# Shaping a minibinder against a gamma-butyrobetaine hydroxylase-like domain

The target is a bacterial gamma-butyrobetaine hydroxylase-like N-terminal domain-containing protein.

Target sequence: MKRVPVPYRIQRLEDGRAIEIQWEAQGHLARYEARMLRLACLCAACVEEMSGRPMLDPAGVPEDVRALAVRLVGAYAVHFTWSDGHGTGIYPWERLLAICPCDECARRREADAQA

Starting minibinder, 91 residues: RTIREVLREVPDLTLEEIAELFREVLEEEDEDGDAEVEVEPIELDGEEVYPFYLYSENSYYSIFLVKRGGRFYWDPDYYDYFAEALRRRRR

The predicted pose of the binder on its target:
Amino acid sequence: MKRVPVPYRIQRLEDGRAIEIQWEAQGHLARYEARMLRLACLCAACVEEMSGRPMLDPAGVPEDVRALAVRLVGAYAVHFTWSDGHGTGIYPWERLLAICPCDECARRREADAQA
Amino acid sequence: RTIREVLREVPDLTLEEIAELFREVLEEEDEDGDAEVEVEPIELDGEEVYPFYLYSENSYYSIFLVKRGGRFYWDPDYYDYFAEALRRRRR
Repeated sequence: MKRVPVPYRIQRLEDGRAIEIQWEAQGHLARYEARMLRLACLCAACVEEMSGRPMLDPAGVPEDVRALAVRLVGAYAVHFTWSDGHGTGIYPWERLLAICPCDECARRREADAQA
Repeated sequence: RTIREVLREVPDLTLEEIAELFREVLEEEDEDGDAEVEVEPIELDGEEVYPFYLYSENSYYSIFLVKRGGRFYWDPDYYDYFAEALRRRRR
């Protein structure tokens, strides 16, 4: 069973245009673009819980959306306050790792999708 | 000075000194924000573990120190052990 680490460091970059997560004290750095994270929100306003259907219209999310604030939630997740006024999304570490954009994680997802 | 540089010196420091140095480093990293340092000691499998959570405007750190023989030590591999022990305590 694959473990989901508690991140060593989270950093808000470029006035909130990106979030950097360092998953381990000695590596596994990932830069998450703010718009990618905003589009990945799983709150009830963005995703219909029973069906999983996306309710968020990507065209309605500004290209220059920023994470204005970052807050740890219960040591298991992070919350972002978005510049488009959205602030109901909580991102569990499992979600953030599953969508991690670093080269290693992206390559792993591609390999899994082709199986 | 960086968090990693402070971590190399922690065996010679008290809890209060460690917290102050962490705060100073974060305030230097993020000039616009006040730094906050939280620590809640816990016992995990006979070890005294000190989870430090460091907060500033733009940076958040999770640092786990272990106290042995009256001194603090940082072990970067302790993240896996700590996460597993916390899951067991959820029962």

The target site comprises an N-terminal loop (Arg3 to Pro7), a strand (Tyr8 to Arg12) and a largely hydrophobic patch around Val70, Leu72 and Tyr76. The binder's fourth strand pairs with the target strand through backbone hydrogen bonds, and its third helix lies nearby. All structures and binding outcomes here are computed, not measured.

## Round 1: Ser59Thr/Tyr61Leu

In the binder's fourth strand, Ser59 grazes target Ile10 and Gln11, while Tyr61 rests against target Tyr8 and Arg9. The pair of changes ranks lower than the start. No reliable pose emerges, though leucine may cover this surface less well than a ring.

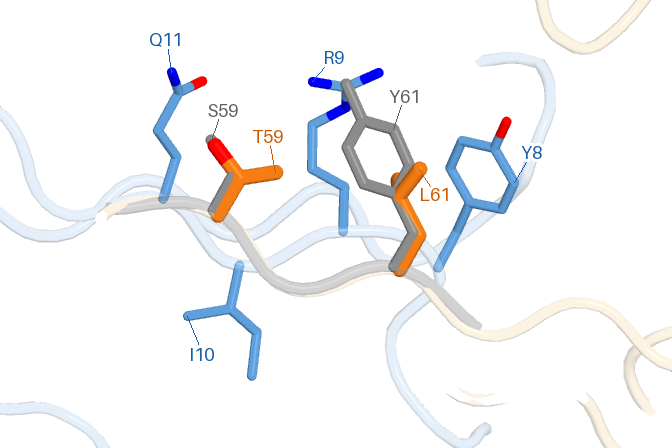
Ser59Thr/Tyr61Leu, with old side chains gray, new ones orange, and target Tyr8 to Gln11 blue. These views use one predicted model apiece and draw its polar contacts as dashes; the text goes by what most predictions agree on, which may be fewer bonds.

## Round 2: Tyr60His/Tyr61Phe

Binder Tyr60 pairs its backbone with target Ile10 and contacts Val70; its neighbor Tyr61 covers target Tyr8 and Arg9. Changing both is predicted to diminish binding. Placement is uncertain, so neither histidine's polarity nor the lost hydroxyl at 61 can be singled out.

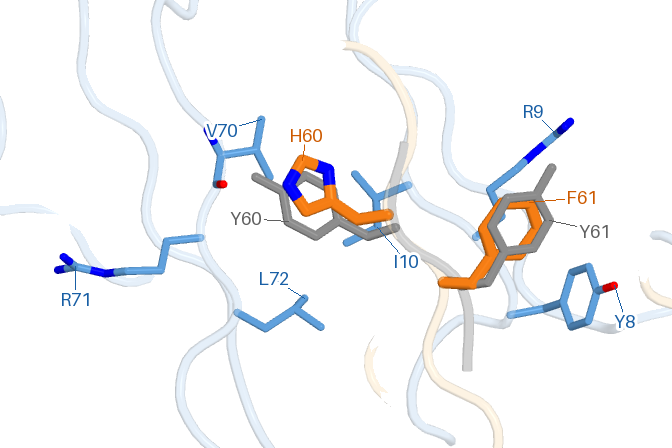
Tyr60His/Tyr61Phe beside target Tyr8, Arg9, Ile10 and Val70.

## Round 3: Ser62Arg

Binder Ser62 shares a backbone hydrogen bond with target Tyr8. Arginine gives a poorer predicted binder, with no dependable pose. Its long, charged side chain may crowd the paired strands.

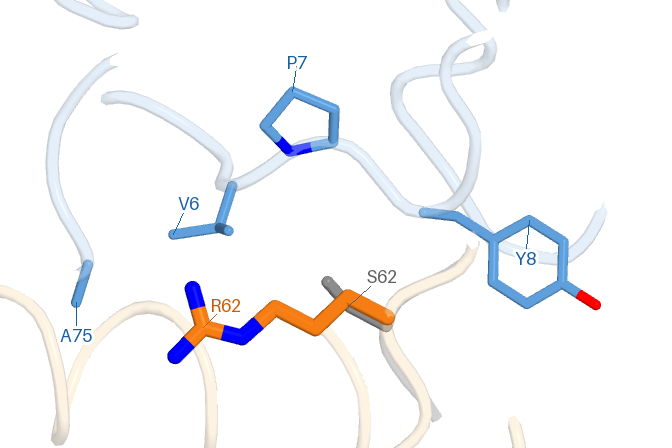
Ser62Arg near target Val6, Pro7, Tyr8 and Ala75.

## Round 4: Leu7Pro/Ala83Asn

Leu7, in the binder's first helix, brushes target Tyr8; Ala83, in the third, has no steady partner. This variant ranks lower and cannot be placed confidently. Proline may disrupt the first helix, although the asparagine could also contribute.

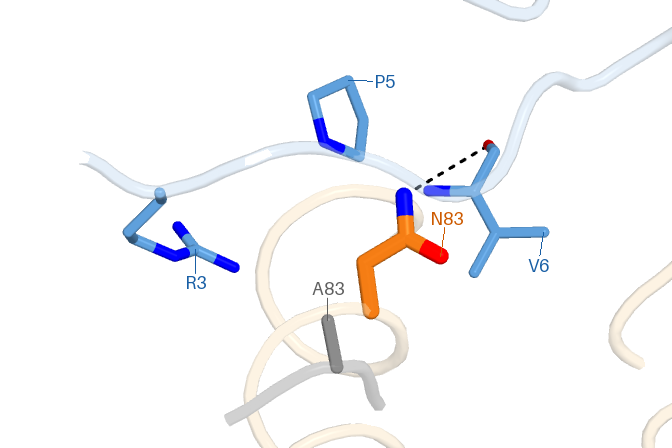
Ala83Asn near target Arg3, Pro5 and Val6.

## Round 5: Tyr60Ile/Asp80Asn

Binder Tyr60 meets target Ile10 and Val70, while Asp80, in the binder's third helix, forms a salt bridge with target Arg3. The result ranks far higher than the start and becomes the best design so far.

Ile60 keeps the backbone bond and touches both Val70 and Leu72 of the target; Asn80 settles against target Pro5. Binder Ile63, Ala83 and Arg87 gain contacts with target Tyr8, Val6 and Tyr76, respectively. Branched, nonpolar isoleucine plausibly suits a strand facing a hydrophobic patch, but the credit belongs to the pair.

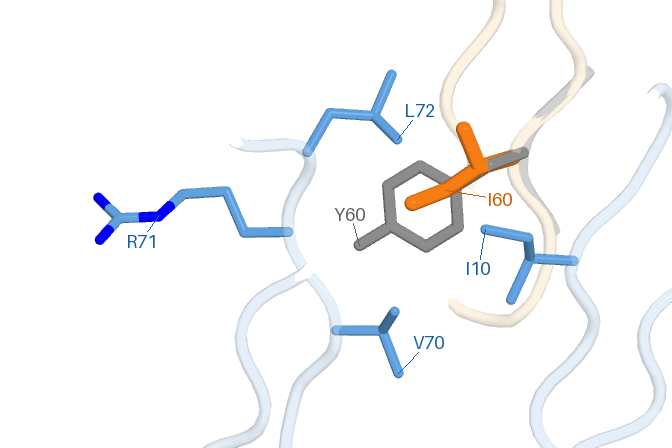
Tyr60Ile beside target Ile10, Val70, Arg71 and Leu72.

## Round 6: Ile60Tyr/Arg87Asn

Binder Ile60 sits on target Val70 and Leu72, and binder Arg87 lies against target Tyr76 while forming a salt bridge with Glu94. Against the best design so far, these changes are predicted to diminish binding.

Tyr60 touches target Ile10 and Val70 but misses Leu72, and Asn87 only skims the target's N-terminus. Either loss could explain the drop.

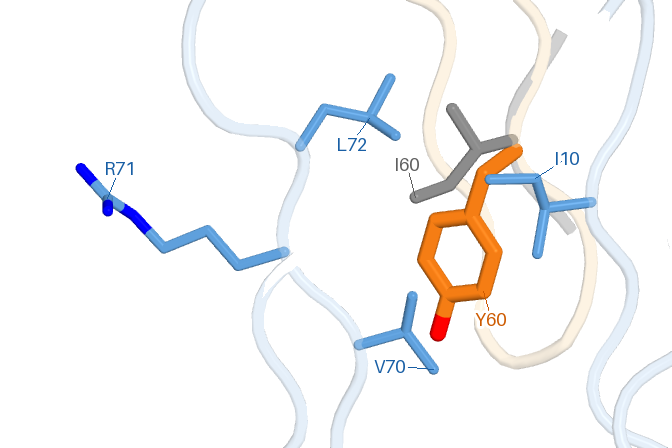
Ile60Tyr with target Ile10, Val70, Arg71 and Leu72.

## Round 7: Ile60Trp/Arg87Glu

Again the changes replace binder Ile60, on the hydrophobic patch, and Arg87, beside target Tyr76 and Glu94. The variant is a poorer predicted binder.

Trp60 spreads over target Ile10, Arg12, Val70 and Leu72, but binder Tyr53 loses target Leu72. Glu87 hardly reaches target Tyr76 and gives up the salt bridge, perhaps repelled by Glu94.

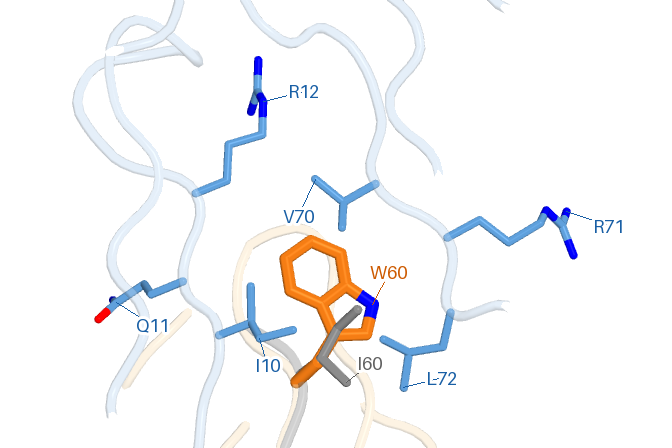
Ile60Trp among target Ile10, Arg12, Val70 and Leu72.

## Round 8: Ile60Trp

This time binder Ile60, against target Val70 and Leu72, changes alone. The design ranks lower, so tryptophan is unfavorable by itself.

The ring makes the same broad contacts, and binder Glu29 gains a salt bridge to target Arg9, yet binder Tyr53 again leaves target Leu72. The extra bulk probably displaces a useful neighbor.

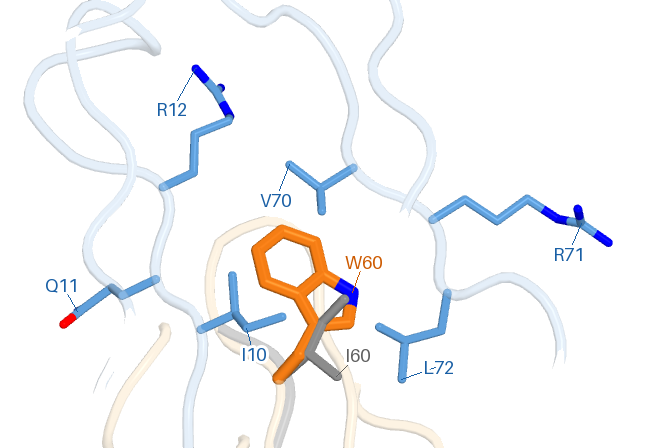
Ile60Trp alongside target Ile10 to Arg12 and Val70 to Leu72.

## Round 9: Ala83Leu

Binder Ala83 touches target Val6. With leucine, predicted binding is about the same, and alanine stays. Leu83 reaches target Val4, Pro5 and Val6, suggesting that there is room here but little to gain by filling it.

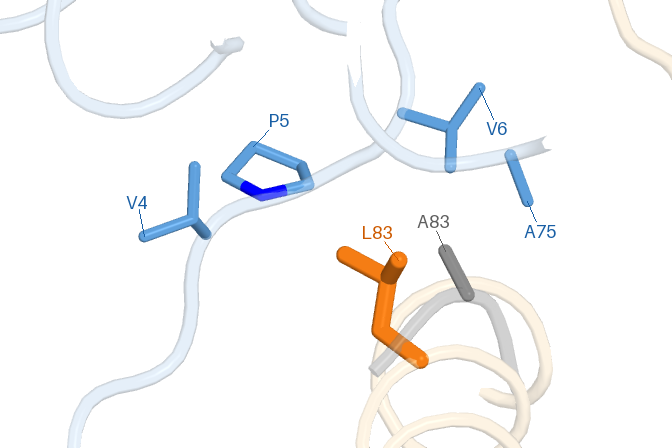
Ala83Leu near target Val4, Pro5, Val6 and Ala75.

## Round 10: Tyr81Glu

Tyr81, in the binder's third helix, leans on target Arg3. The ranking hardly moves, and the change is not kept. Glu81 forms a salt bridge with that arginine, while binder Ala83 loses target Val6, possibly an even trade.

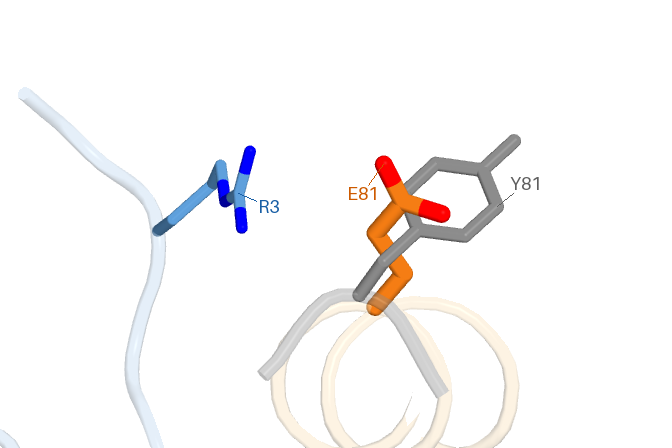
Tyr81Glu beside target Arg3.

## Round 11: Tyr79Asn

In the same helix, Tyr79 contacts target Val6 and hydrogen-bonds to the backbone of Val6 and Pro7. Asparagine is predicted to boost binding and joins the best design so far.

Asn79 bonds to the target's Val6 backbone through both its own backbone and its side chain. Binder Ile60 gains target Arg71, although binder Ala83 and Arg87 lose their packing against target Val6 and Tyr76. The shorter side chain likely lets the two backbones approach.

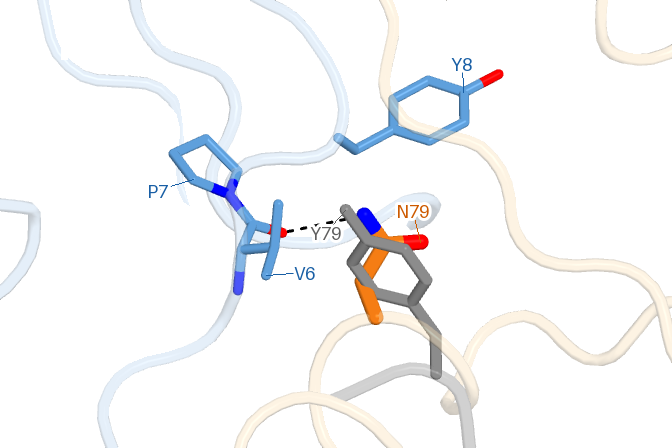
Tyr79Asn with target Val6, Pro7 and Tyr8.

## Round 12: Asn58Arg

Asn58, in a binder loop, holds target Arg12 through backbone and side-chain hydrogen bonds. Arginine ranks about level with the best design so far and is not adopted. Only the backbone bond survives, and binder Tyr61 loses its hydrogen bond to target Arg9. A new bond from binder Ser59 to target Gln11 may compensate.

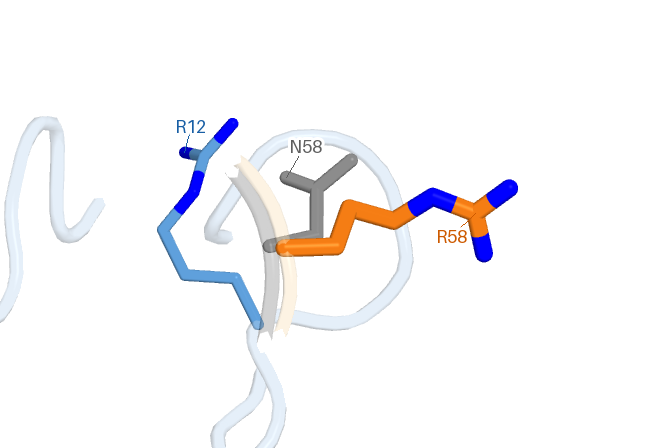
Asn58Arg beside target Arg12.

## Round 13: Phe82Asp

Phe82, in the binder's third helix, has no consistent target contact. Aspartate makes a poorer predicted binder.

Asp82 just brushes target Met1, while binder Pro76, Ala83 and Arg87 lose contacts with target Gln26, Pro5 and Val4. The phenylalanine may support the binder's own fold, positioning the helix.

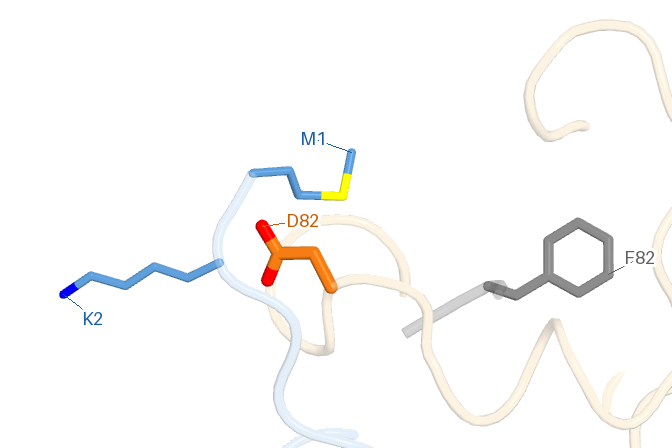
Phe82Asp near target Met1 and Lys2, with the old binder laid onto the new pose.

## Round 14: Asn80Ala/Ala83Pro

Both binder residues touch target Pro5, and Asn80 also has a backbone hydrogen bond with target Arg3. Together the changes rank lower.

Ala80 retains only glancing contact, Pro83 meets target Val6, and binder Ile60 and Arg90 lose target Arg71 and Tyr76. A weaker hold at 80, a proline-distorted helix, or both could be responsible.

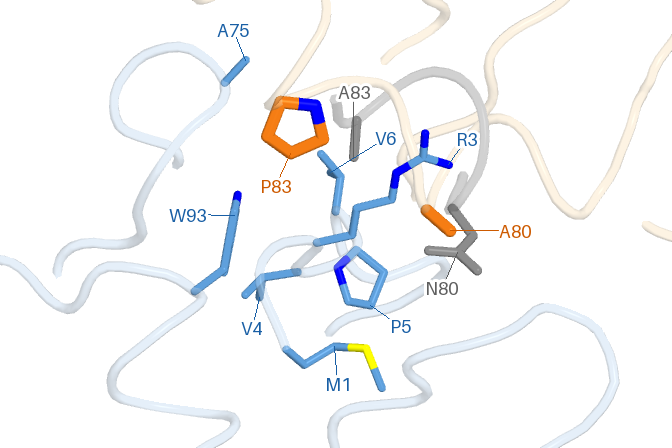
Asn80Ala/Ala83Pro along target Arg3 to Val6.

## Round 15: Asn58Thr/Glu84Gln

Binder Asn58 bonds to target Arg12, while binder Glu84 lightly touches target Arg3. Predicted binding is essentially unchanged, and neither change is kept. Thr58 preserves the backbone bond and Gln84 remains peripheral, again suggesting that the backbone matters most at 58.

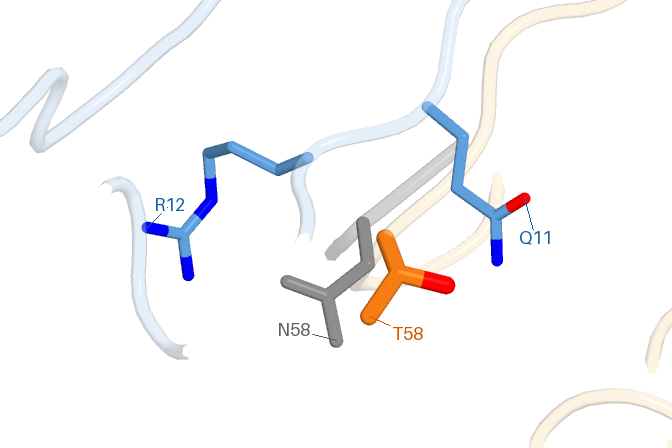
Asn58Thr next to target Gln11 and Arg12.

## Round 16: Arg4Glu/Tyr53Phe

Arg4, in the binder's first helix, hydrogen-bonds to the target's Ala25 backbone; Tyr53, in the binder's third strand, contacts target Leu72. The design ranks about the same and is set aside.

Phe53 keeps the ring contact, so the hydroxyl seems dispensable. Glu4 loses touch with the target, perhaps offset by a new salt bridge from binder Asp77 to target Arg3.

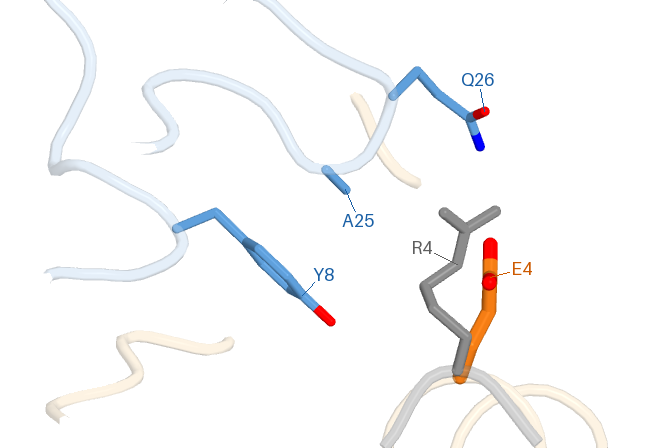
Arg4Glu near target Tyr8, Ala25 and Gln26.

## Round 17: Tyr61Asp/Ala83Trp

Binder Tyr61 lies across target Tyr8 and Arg9, hydrogen-bonding to the latter, and binder Ala83 touches target Pro5. These changes are predicted to diminish binding sharply.

Asp61 forms a salt bridge with target Arg9 but leaves Tyr8, as does binder Ile63. Trp83 reaches target Ala75 and Tyr76 instead of Pro5, and binder Arg87 loses its bond to target Val4. Lost aromatic packing and added bulk may both contribute.

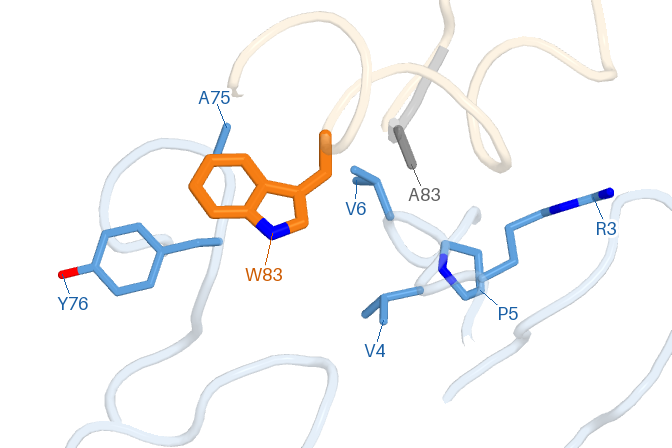
Ala83Trp with target Arg3 to Val6, Ala75 and Tyr76.

## The final design: Tyr60Ile/Tyr79Asn/Asp80Asn

The overall best comes from round 11. It ranks far higher than the start, with a confidently predicted interface.

Final sequence: RTIREVLREVPDLTLEEIAELFREVLEEEDEDGDAEVEVEPIELDGEEVYPFYLYSENSIYSIFLVKRGGRFYWDPDYNNYFAEALRRRRR

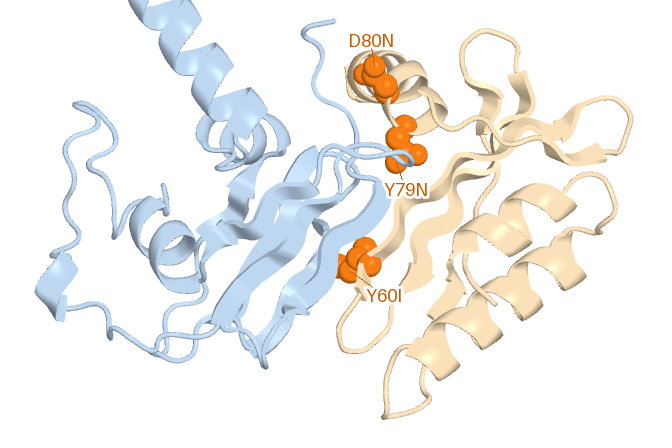
The final complex, target pale blue and binder pale orange, with side chains that differ from the start as orange spheres.

## What this target wants

The predictions favor backbone pairing from binder positions 58, 60 and 62 to target Arg12, Ile10 and Tyr8. Position 58 tolerates other polar side chains. At 60, compact, hydrophobic isoleucine fares best, sharing target Leu72 with binder rings at 53 and 55. Serine is preferred to arginine at 62. Tyrosine appears suited to 61, although it is never changed alone.

Along the target's N-terminal loop, the favored design has short, polar asparagines at binder positions 79 and 80, with alanine sufficient at 83. The predictions discourage tryptophan at 60 and aspartate in place of binder Phe82. Less directly, paired changes argue against helix prolines, tryptophan at 83 and replacing binder Arg87. Extra contacts or salt bridges alone do not ensure better predicted binding.